Client: The target is a YgiT-type zinc finger domain-containing protein from Chloroflexota: MKNCSFCQGAVESAHIEHVHRWQGRLYILRNVPVEVCNQCGEVYFTPQALKSMDAIVMGKEEPQEYREVPVYTL

The starting nanobody, numbered sequentially, is: QVQLQESGGGLVQAGGSLRLSCAASGNSFSFYATGWYRQAPGKEREFVAAIGSSGKTKYADSVKGRFTISRDNAKNTVYLQMNSLKPEDTAVYYCASIGPIYWGQGTQVTVSS

The predicted pose of the binder on its target:
Amino acid sequence: MKNCSFCQGAVESAHIEHVHRWQGRLYILRNVPVEVCNQCGEVYFTPQALKSMDAIVMGKEEPQEYREVPVYTL
Amino acid sequence: QVQLQESGGGLVQAGGSLRLSCAASGNSFSFYATGWYRQAPGKEREFVAAIGSSGKTKYADSVKGRFTISRDNAKNTVYLQMNSLKPEDTAVYYCASIGPIYWGQGTQVTVSS
Repeated sequence: MKNCSFCQGAVESAHIEHVHRWQGRLYILRNVPVEVCNQCGEVYFTPQALKSMDAIVMGKEEPQEYREVPVYTL
Repeated sequence: QVQLQESGGGLVQAGGSLRLSCAASGNSFSFYATGWYRQAPGKEREFVAAIGSSGKTKYADSVKGRFTISRDNAKNTVYLQMNSLKPEDTAVYYCASIGPIYWGQGTQVTVSS
């Protein structure tokens, strides 16, 4: 994609860290290939990133590590 | 791959309201910019509204003030609330992911005068 769908700014390739929530679970995804609008900041995930994310939530990839997340009831 | 399913279409009188739903499965819906497009008979598919991954919205001029796009990430669903409907709004409405684009199957909206 050459131009942002929201503001027509240029999109640039980047890698981001993203926290993904799927069916009650949290996934920390590092080095996610995206395109980011340099004008408004909209993030577009690449087809490769989306394919990898789908594989991860379907249990086809082993996690590199686990982190503890505190849970509270109010 | 991304699978999108539209629902909520139907027949409504002019001045009425409908809410369309676009449900996604098999991926992280919160990552997609998602849009609604429509196609009337004999016309090209045209943009209606979009919501970005950050929650930004964009509307076609012909629907501003009447249509509202929203998202429920917990349900992996994007909604199009259509108020003050006109016969000119009659079309098949499609939801689509944006960048990369994946189309839904479409839902018919018919506005009678």

Consultant: All structures and binding effects discussed here are computed, and none is measured.

Client: What does F31Y+I98E do to the nanobody?

Consultant: It is predicted to weaken binding. Phe31 in CDR1 originally rests against the target's His18, His20, Phe45 and Met53, while Ile98 in CDR3 only grazes the surface. The variant cannot be placed reliably, so contacts offer no explanation.

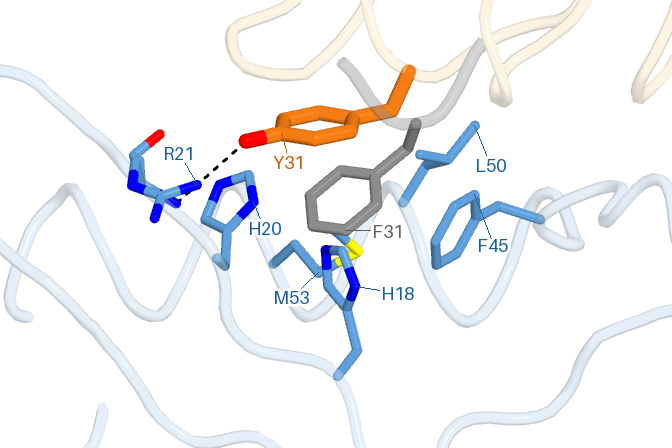
F31Y near the target's His18, His20 and Phe45, with old side chains gray, new ones orange and target residues blue. Each close-up shows one of several predicted models, with close polar atoms joined by dashes; the text counts only contacts that most of the models share.

Client: And G52A+K58S, in CDR2?

Consultant: That is predicted to diminish binding, and its placement is also uncertain. Gly52 starts close to the target's Phe6 and Glu42, and Lys58 lies against Phe6 while hydrogen-bonding to the Ser5 backbone. Crowding or a shortened reach could be responsible. The starting design remains the template.

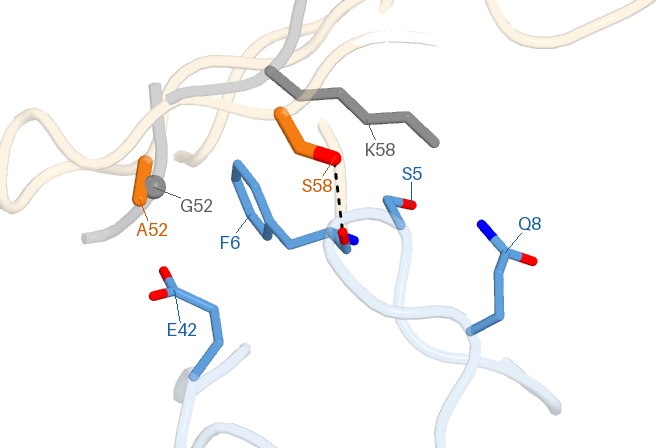
G52A+K58S near the target's Ser5, Phe6 and Glu42.

Client: What about F31Y+G99Y?

Consultant: This step is predicted to strengthen binding and becomes the template. Tyr31 keeps phenylalanine's packing and adds hydrogen bonds to the target's His18 and His20. Where glycine hardly reached the target, Tyr99 meets Met1, Tyr44 and Pro47 and hydrogen-bonds to Glu35. Both offer a ring with a polar tip, and either may drive the gain.

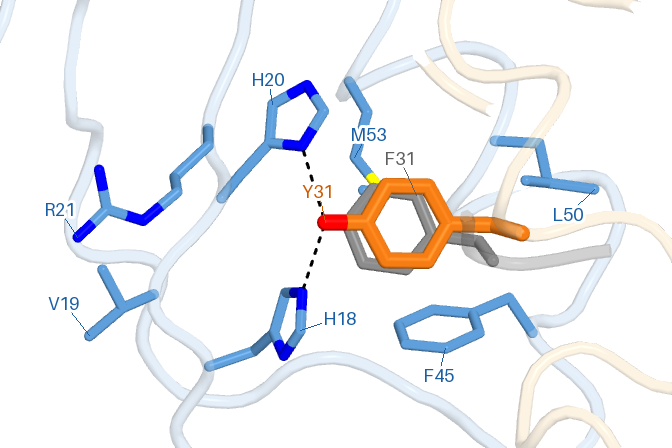
F31Y beside the target's His18, His20, Phe45 and Met53.

Client: How does A33Q+S53H fare on top of that?

Consultant: It is predicted to boost binding, so both replacements carry forward. Ala33 touches only the target's Tyr44, whereas the longer Gln33 also reaches Phe6 and hydrogen-bonds to Glu42 and the Val43 backbone. His53 gives up serine's bond to Val43 but keeps a backbone bond to Glu42 and leans on Phe45. Fuller coverage of this strand probably helps.

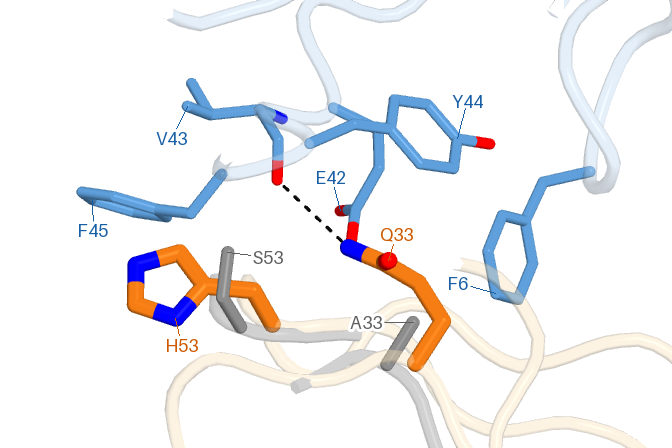
A33Q+S53H with the target's Phe6 and Glu42 through Phe45.

Client: What happens with I98S+Y99D?

Consultant: The pair is predicted to weaken binding greatly. Asp99 forms a salt bridge with the target's Lys2, but loses the Glu35 bond and tyrosine's broad packing, which now spans Met1 and Tyr44 through Pro47. Ser98 forfeits only a faint touch on Ser5, so the missing ring is the likelier cause.

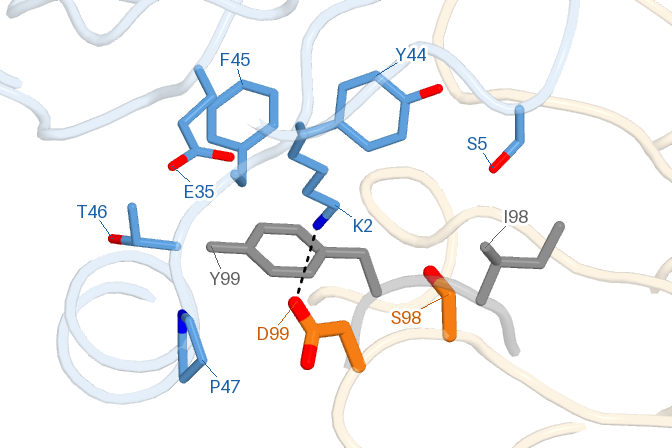
I98S+Y99D near the target's Lys2, Ser5, Glu35 and Tyr44.

Client: And Y31L+Q33A?

Consultant: Binding is predicted to stay about the same, and the template stands. Leu31 cannot hydrogen-bond to the target's histidines, but keeps the packing and adds Leu50. Ala33 retreats to Tyr44 alone. The contacts don't fully explain this tolerance, but those hydrogen bonds appear dispensable in this combination.

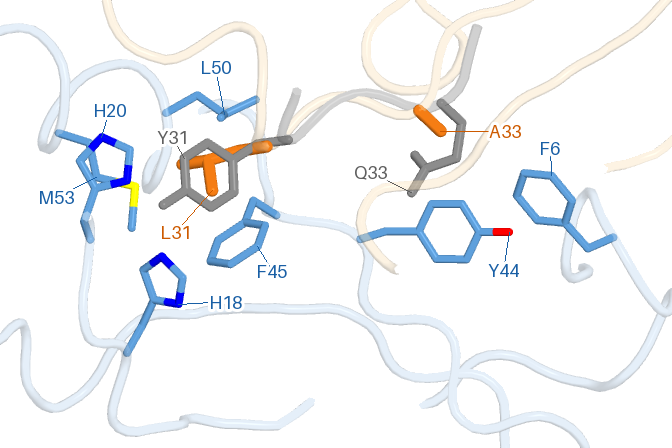
Y31L+Q33A with the target's His18, His20, Tyr44 and Leu50.

Client: What of Y31F+S54P?

Consultant: These replacements are predicted to diminish binding. Phe31 reaches the target's Leu50 but loses His18 and the bond to His20. Pro54, with neither a hydroxyl nor a backbone NH, gives up both of serine's hydrogen bonds to Glu42, which may be the costlier loss.

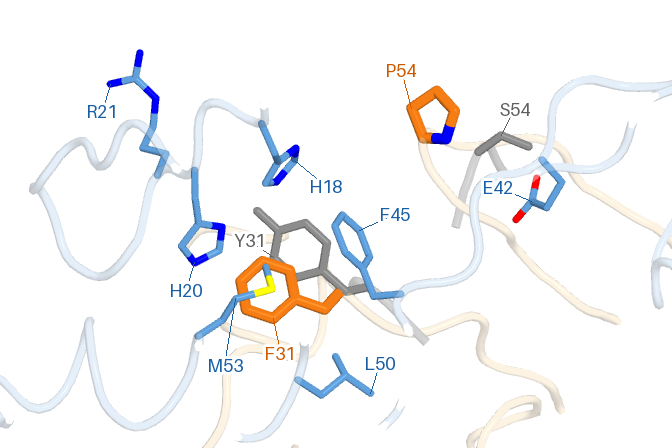
Y31F+S54P near the target's His18, His20 and Glu42.

Client: Does Y31W+Y32Q change anything?

Consultant: It is predicted to weaken binding. Trp31 retains the packing and adds the target's Leu50, without the histidine bonds. Gln32 still meets Leu50, though a polar amide may suit that hydrophobic side chain less well than tyrosine's ring.

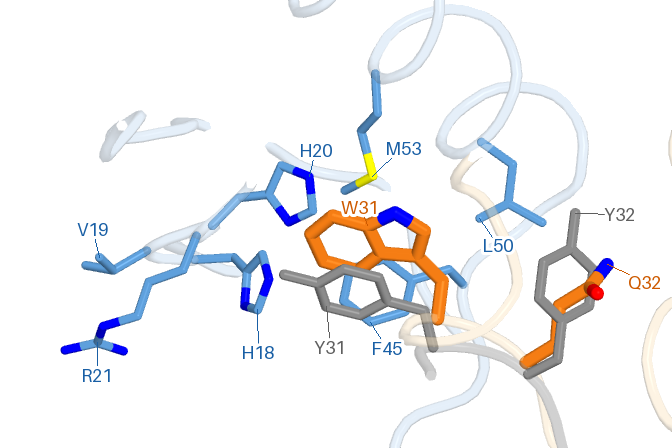
Y31W+Y32Q near the target's His18, His20 and Leu50.

Client: How about Y32R+Y99L?

Consultant: That is predicted to diminish binding sharply. Arg32 keeps the contact with the target's Leu50, but brings a charge near it. Leu99 merely brushes Met1 and Leu50, abandoning tyrosine's packing and Glu35 bond. Hydrophobicity alone seems insufficient there.

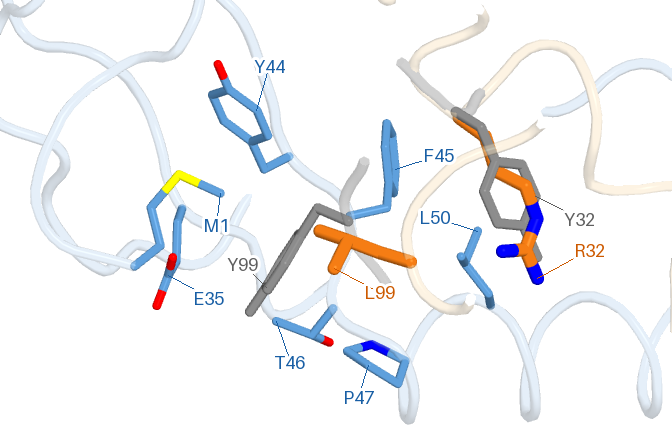
Y32R+Y99L with the target's Met1, Glu35, Tyr44 and Leu50.

Client: And Y31V+Y99G?

Consultant: This step is predicted to weaken binding. Val31 contacts the target's Phe45 and Leu50 but falls short of both histidines and Met53, while Gly99 has no side chain to replace the ring. Two patches probably end up underfilled.

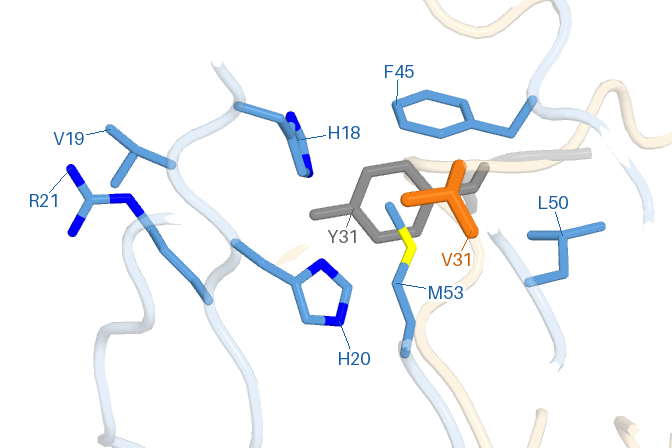
Y31V near the target's His18, His20, Phe45 and Leu50.

Client: What comes of G26S+I98E?

Consultant: Together they are predicted to boost binding, giving a new template. Unlike glycine, Ser26 hydrogen-bonds to the target's Asp54, and the nanobody's Asn27 and Ser28 gain bonds to that same helix residue. Glu98 turns isoleucine's glancing contact with the target's Ser5 into a hydrogen bond. Both I98E and F31Y are now in the template, so their poor showing in the first step seems to depend on context.

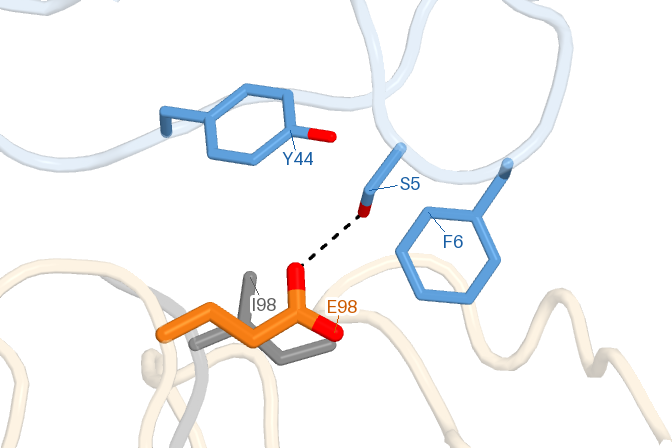
I98E beside the target's Ser5, Phe6 and Tyr44.

Client: Where does G52Y+Y99R land?

Consultant: It is predicted to diminish binding. Tyr52 adds bonds to the target's Ser5 and packs against Phe6, Glu42 and Tyr44, but the nanobody's Gln33 loses its hydrogen bonds, perhaps through crowding. Arg99 forms a salt bridge with the target's Glu35 yet leaves Tyr44 through Thr46. The new contacts apparently don't repay the losses.

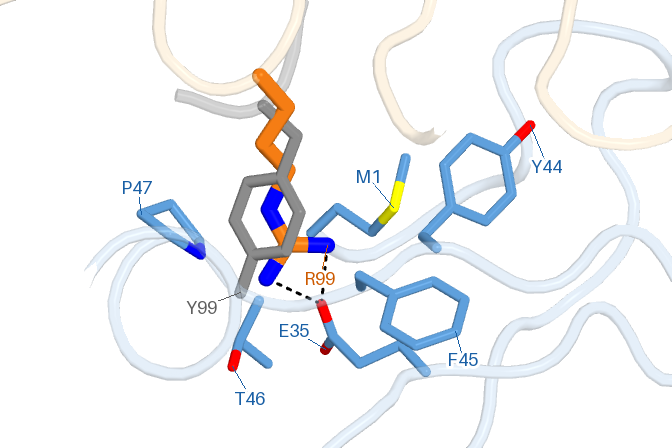
Y99R near the target's Met1, Glu35 and Pro47.

Client: And Y32L+G52R?

Consultant: The pair is predicted to weaken binding severely, with no dependable bound arrangement to inspect. In the template, Tyr32 covers the target's Leu50 and Gly52 skims Phe6 and Glu42. Arginine may be too bulky for that space, but the cause is unresolved.

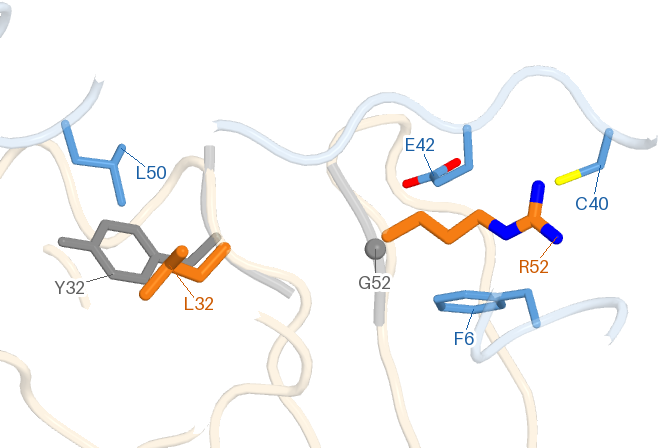
Y32L+G52R near the target's Phe6, Glu42 and Leu50.

Client: What does S54R+Y99F do?

Consultant: It is predicted to diminish binding considerably. Arg54 trades serine's two bonds to the target's Glu42 for one to the Gly41 backbone. Phe99 preserves the ring packing but has no hydroxyl to bond with Glu35. Either polar loss could matter.

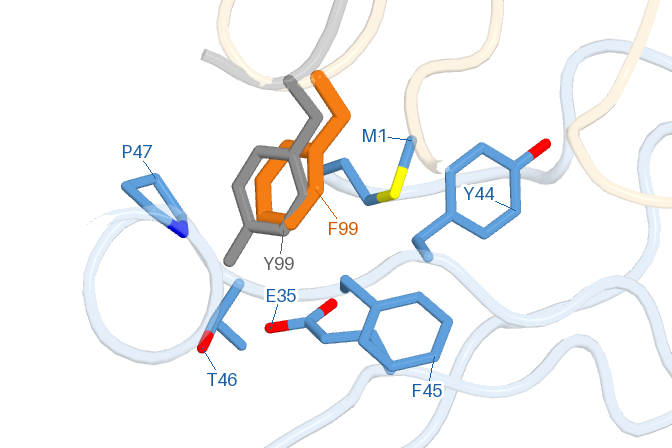
Y99F with the target's Glu35, Tyr44 and Pro47.

Client: And K56R+P100I?

Consultant: This is predicted to weaken binding markedly. Arg56 lies against the target's Phe6 and Cys40 just as lysine does. Ile100 loses proline's contact with Pro47, and the neighboring Tyr99 slips off the target's Phe45 and Thr46. Proline's rigidity may help hold CDR3 in shape.

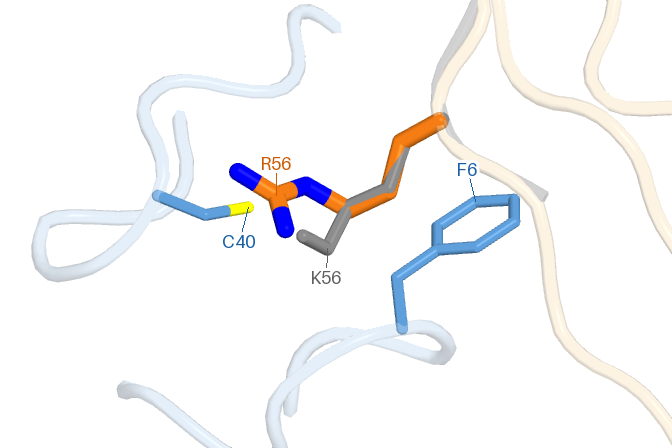
K56R beside the target's Phe6 and Cys40.

Client: How does Y31F+K58I compare?

Consultant: It is predicted to diminish binding steeply. Packing persists at both positions, but Phe31 cannot bond to the target's histidines, nor Ile58 to its Ser5 backbone. Since the Leu31 variant tolerates losing the histidine bonds, I suspect the lysine matters more.

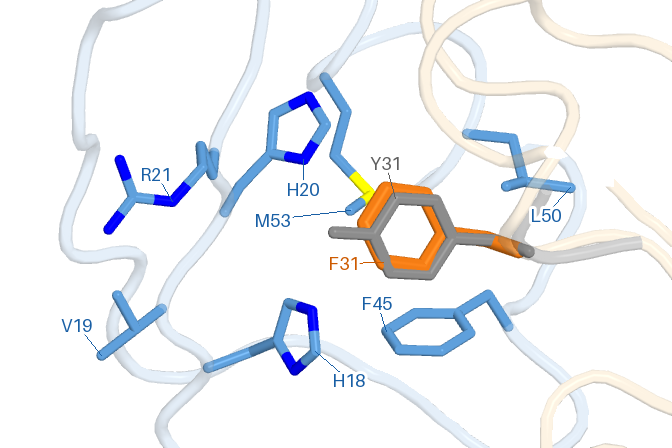
Y31F near the target's His18, His20 and Met53.

Client: What about Y31S+Q33R?

Consultant: That is predicted to weaken binding substantially. Of tyrosine's target partners, the small Ser31 keeps only Phe45. Arg33 drops glutamine's bonds to Glu42 and Val43 and bonds to Ser5, which the nanobody's Glu98 lets go. Lost packing and rearranged bonds may both contribute.

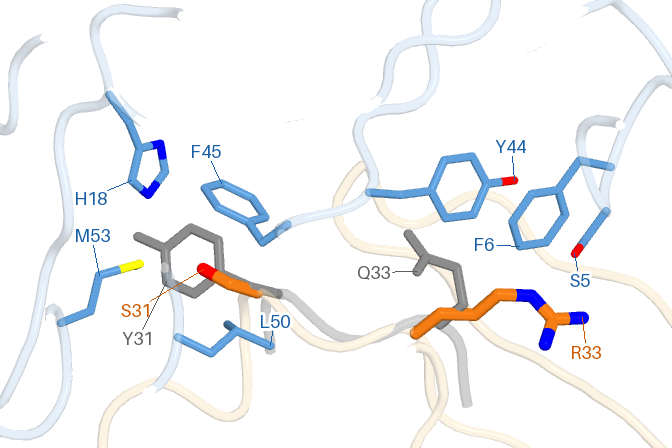
Y31S+Q33R near the target's Ser5, Phe6, Tyr44 and Phe45.

Client: Which design is best overall?

Consultant: The template carrying G26S+F31Y+A33Q+S53H+I98E+G99Y. It is predicted to strengthen binding greatly over the start, and its interface is modelled with confidence. Its sequence is: QVQLQESGGGLVQAGGSLRLSCAASSNSFSYYQTGWYRQAPGKEREFVAAIGHSGKTKYADSVKGRFTISRDNAKNTVYLQMNSLKPEDTAVYYCASEYPIYWGQGTQVTVSS

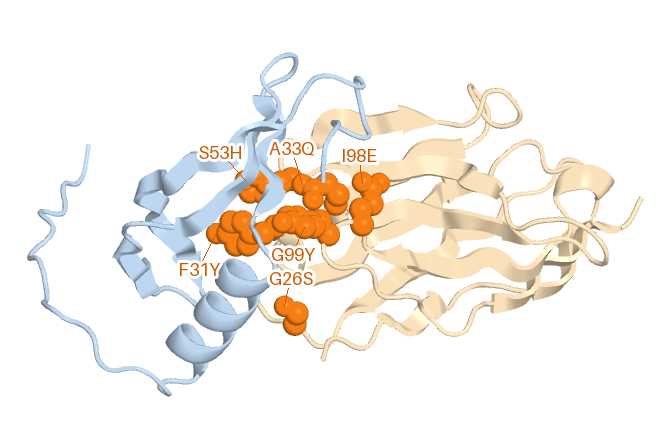
The final complex, with the target pale blue, the nanobody pale orange and side chains that differ from the start as orange spheres.

Client: So what does this target want from a binder?

Consultant: The predictions favor filling two patches, though paired replacements leave individual contributions uncertain. Nanobody position 31 suits a sizeable hydrophobic side chain against the target's His18, His20, Phe45 and Met53, with tyrosine retained and leucine apparently tolerated. Position 99 suits tyrosine, its ring along the target's Tyr44 through Pro47 and its hydroxyl at Glu35. Alongside, Tyr32 covers the target's Leu50 and Pro100 its Pro47.

Around these patches, they favor hydrogen-bonding partners: the nanobody's Ser26 through Ser28 for the target's Asp54, Gln33, His53 and Ser54 for its Glu42, and Lys58 and Glu98 for its Ser5.

Variants fare worse when they shrink position 31 to valine or serine, enlarge Gly52, or replace Tyr32, Ser54, Lys58, Tyr99 or Pro100. Above all, the predictions argue against trading broad ring packing at position 99 for a salt bridge.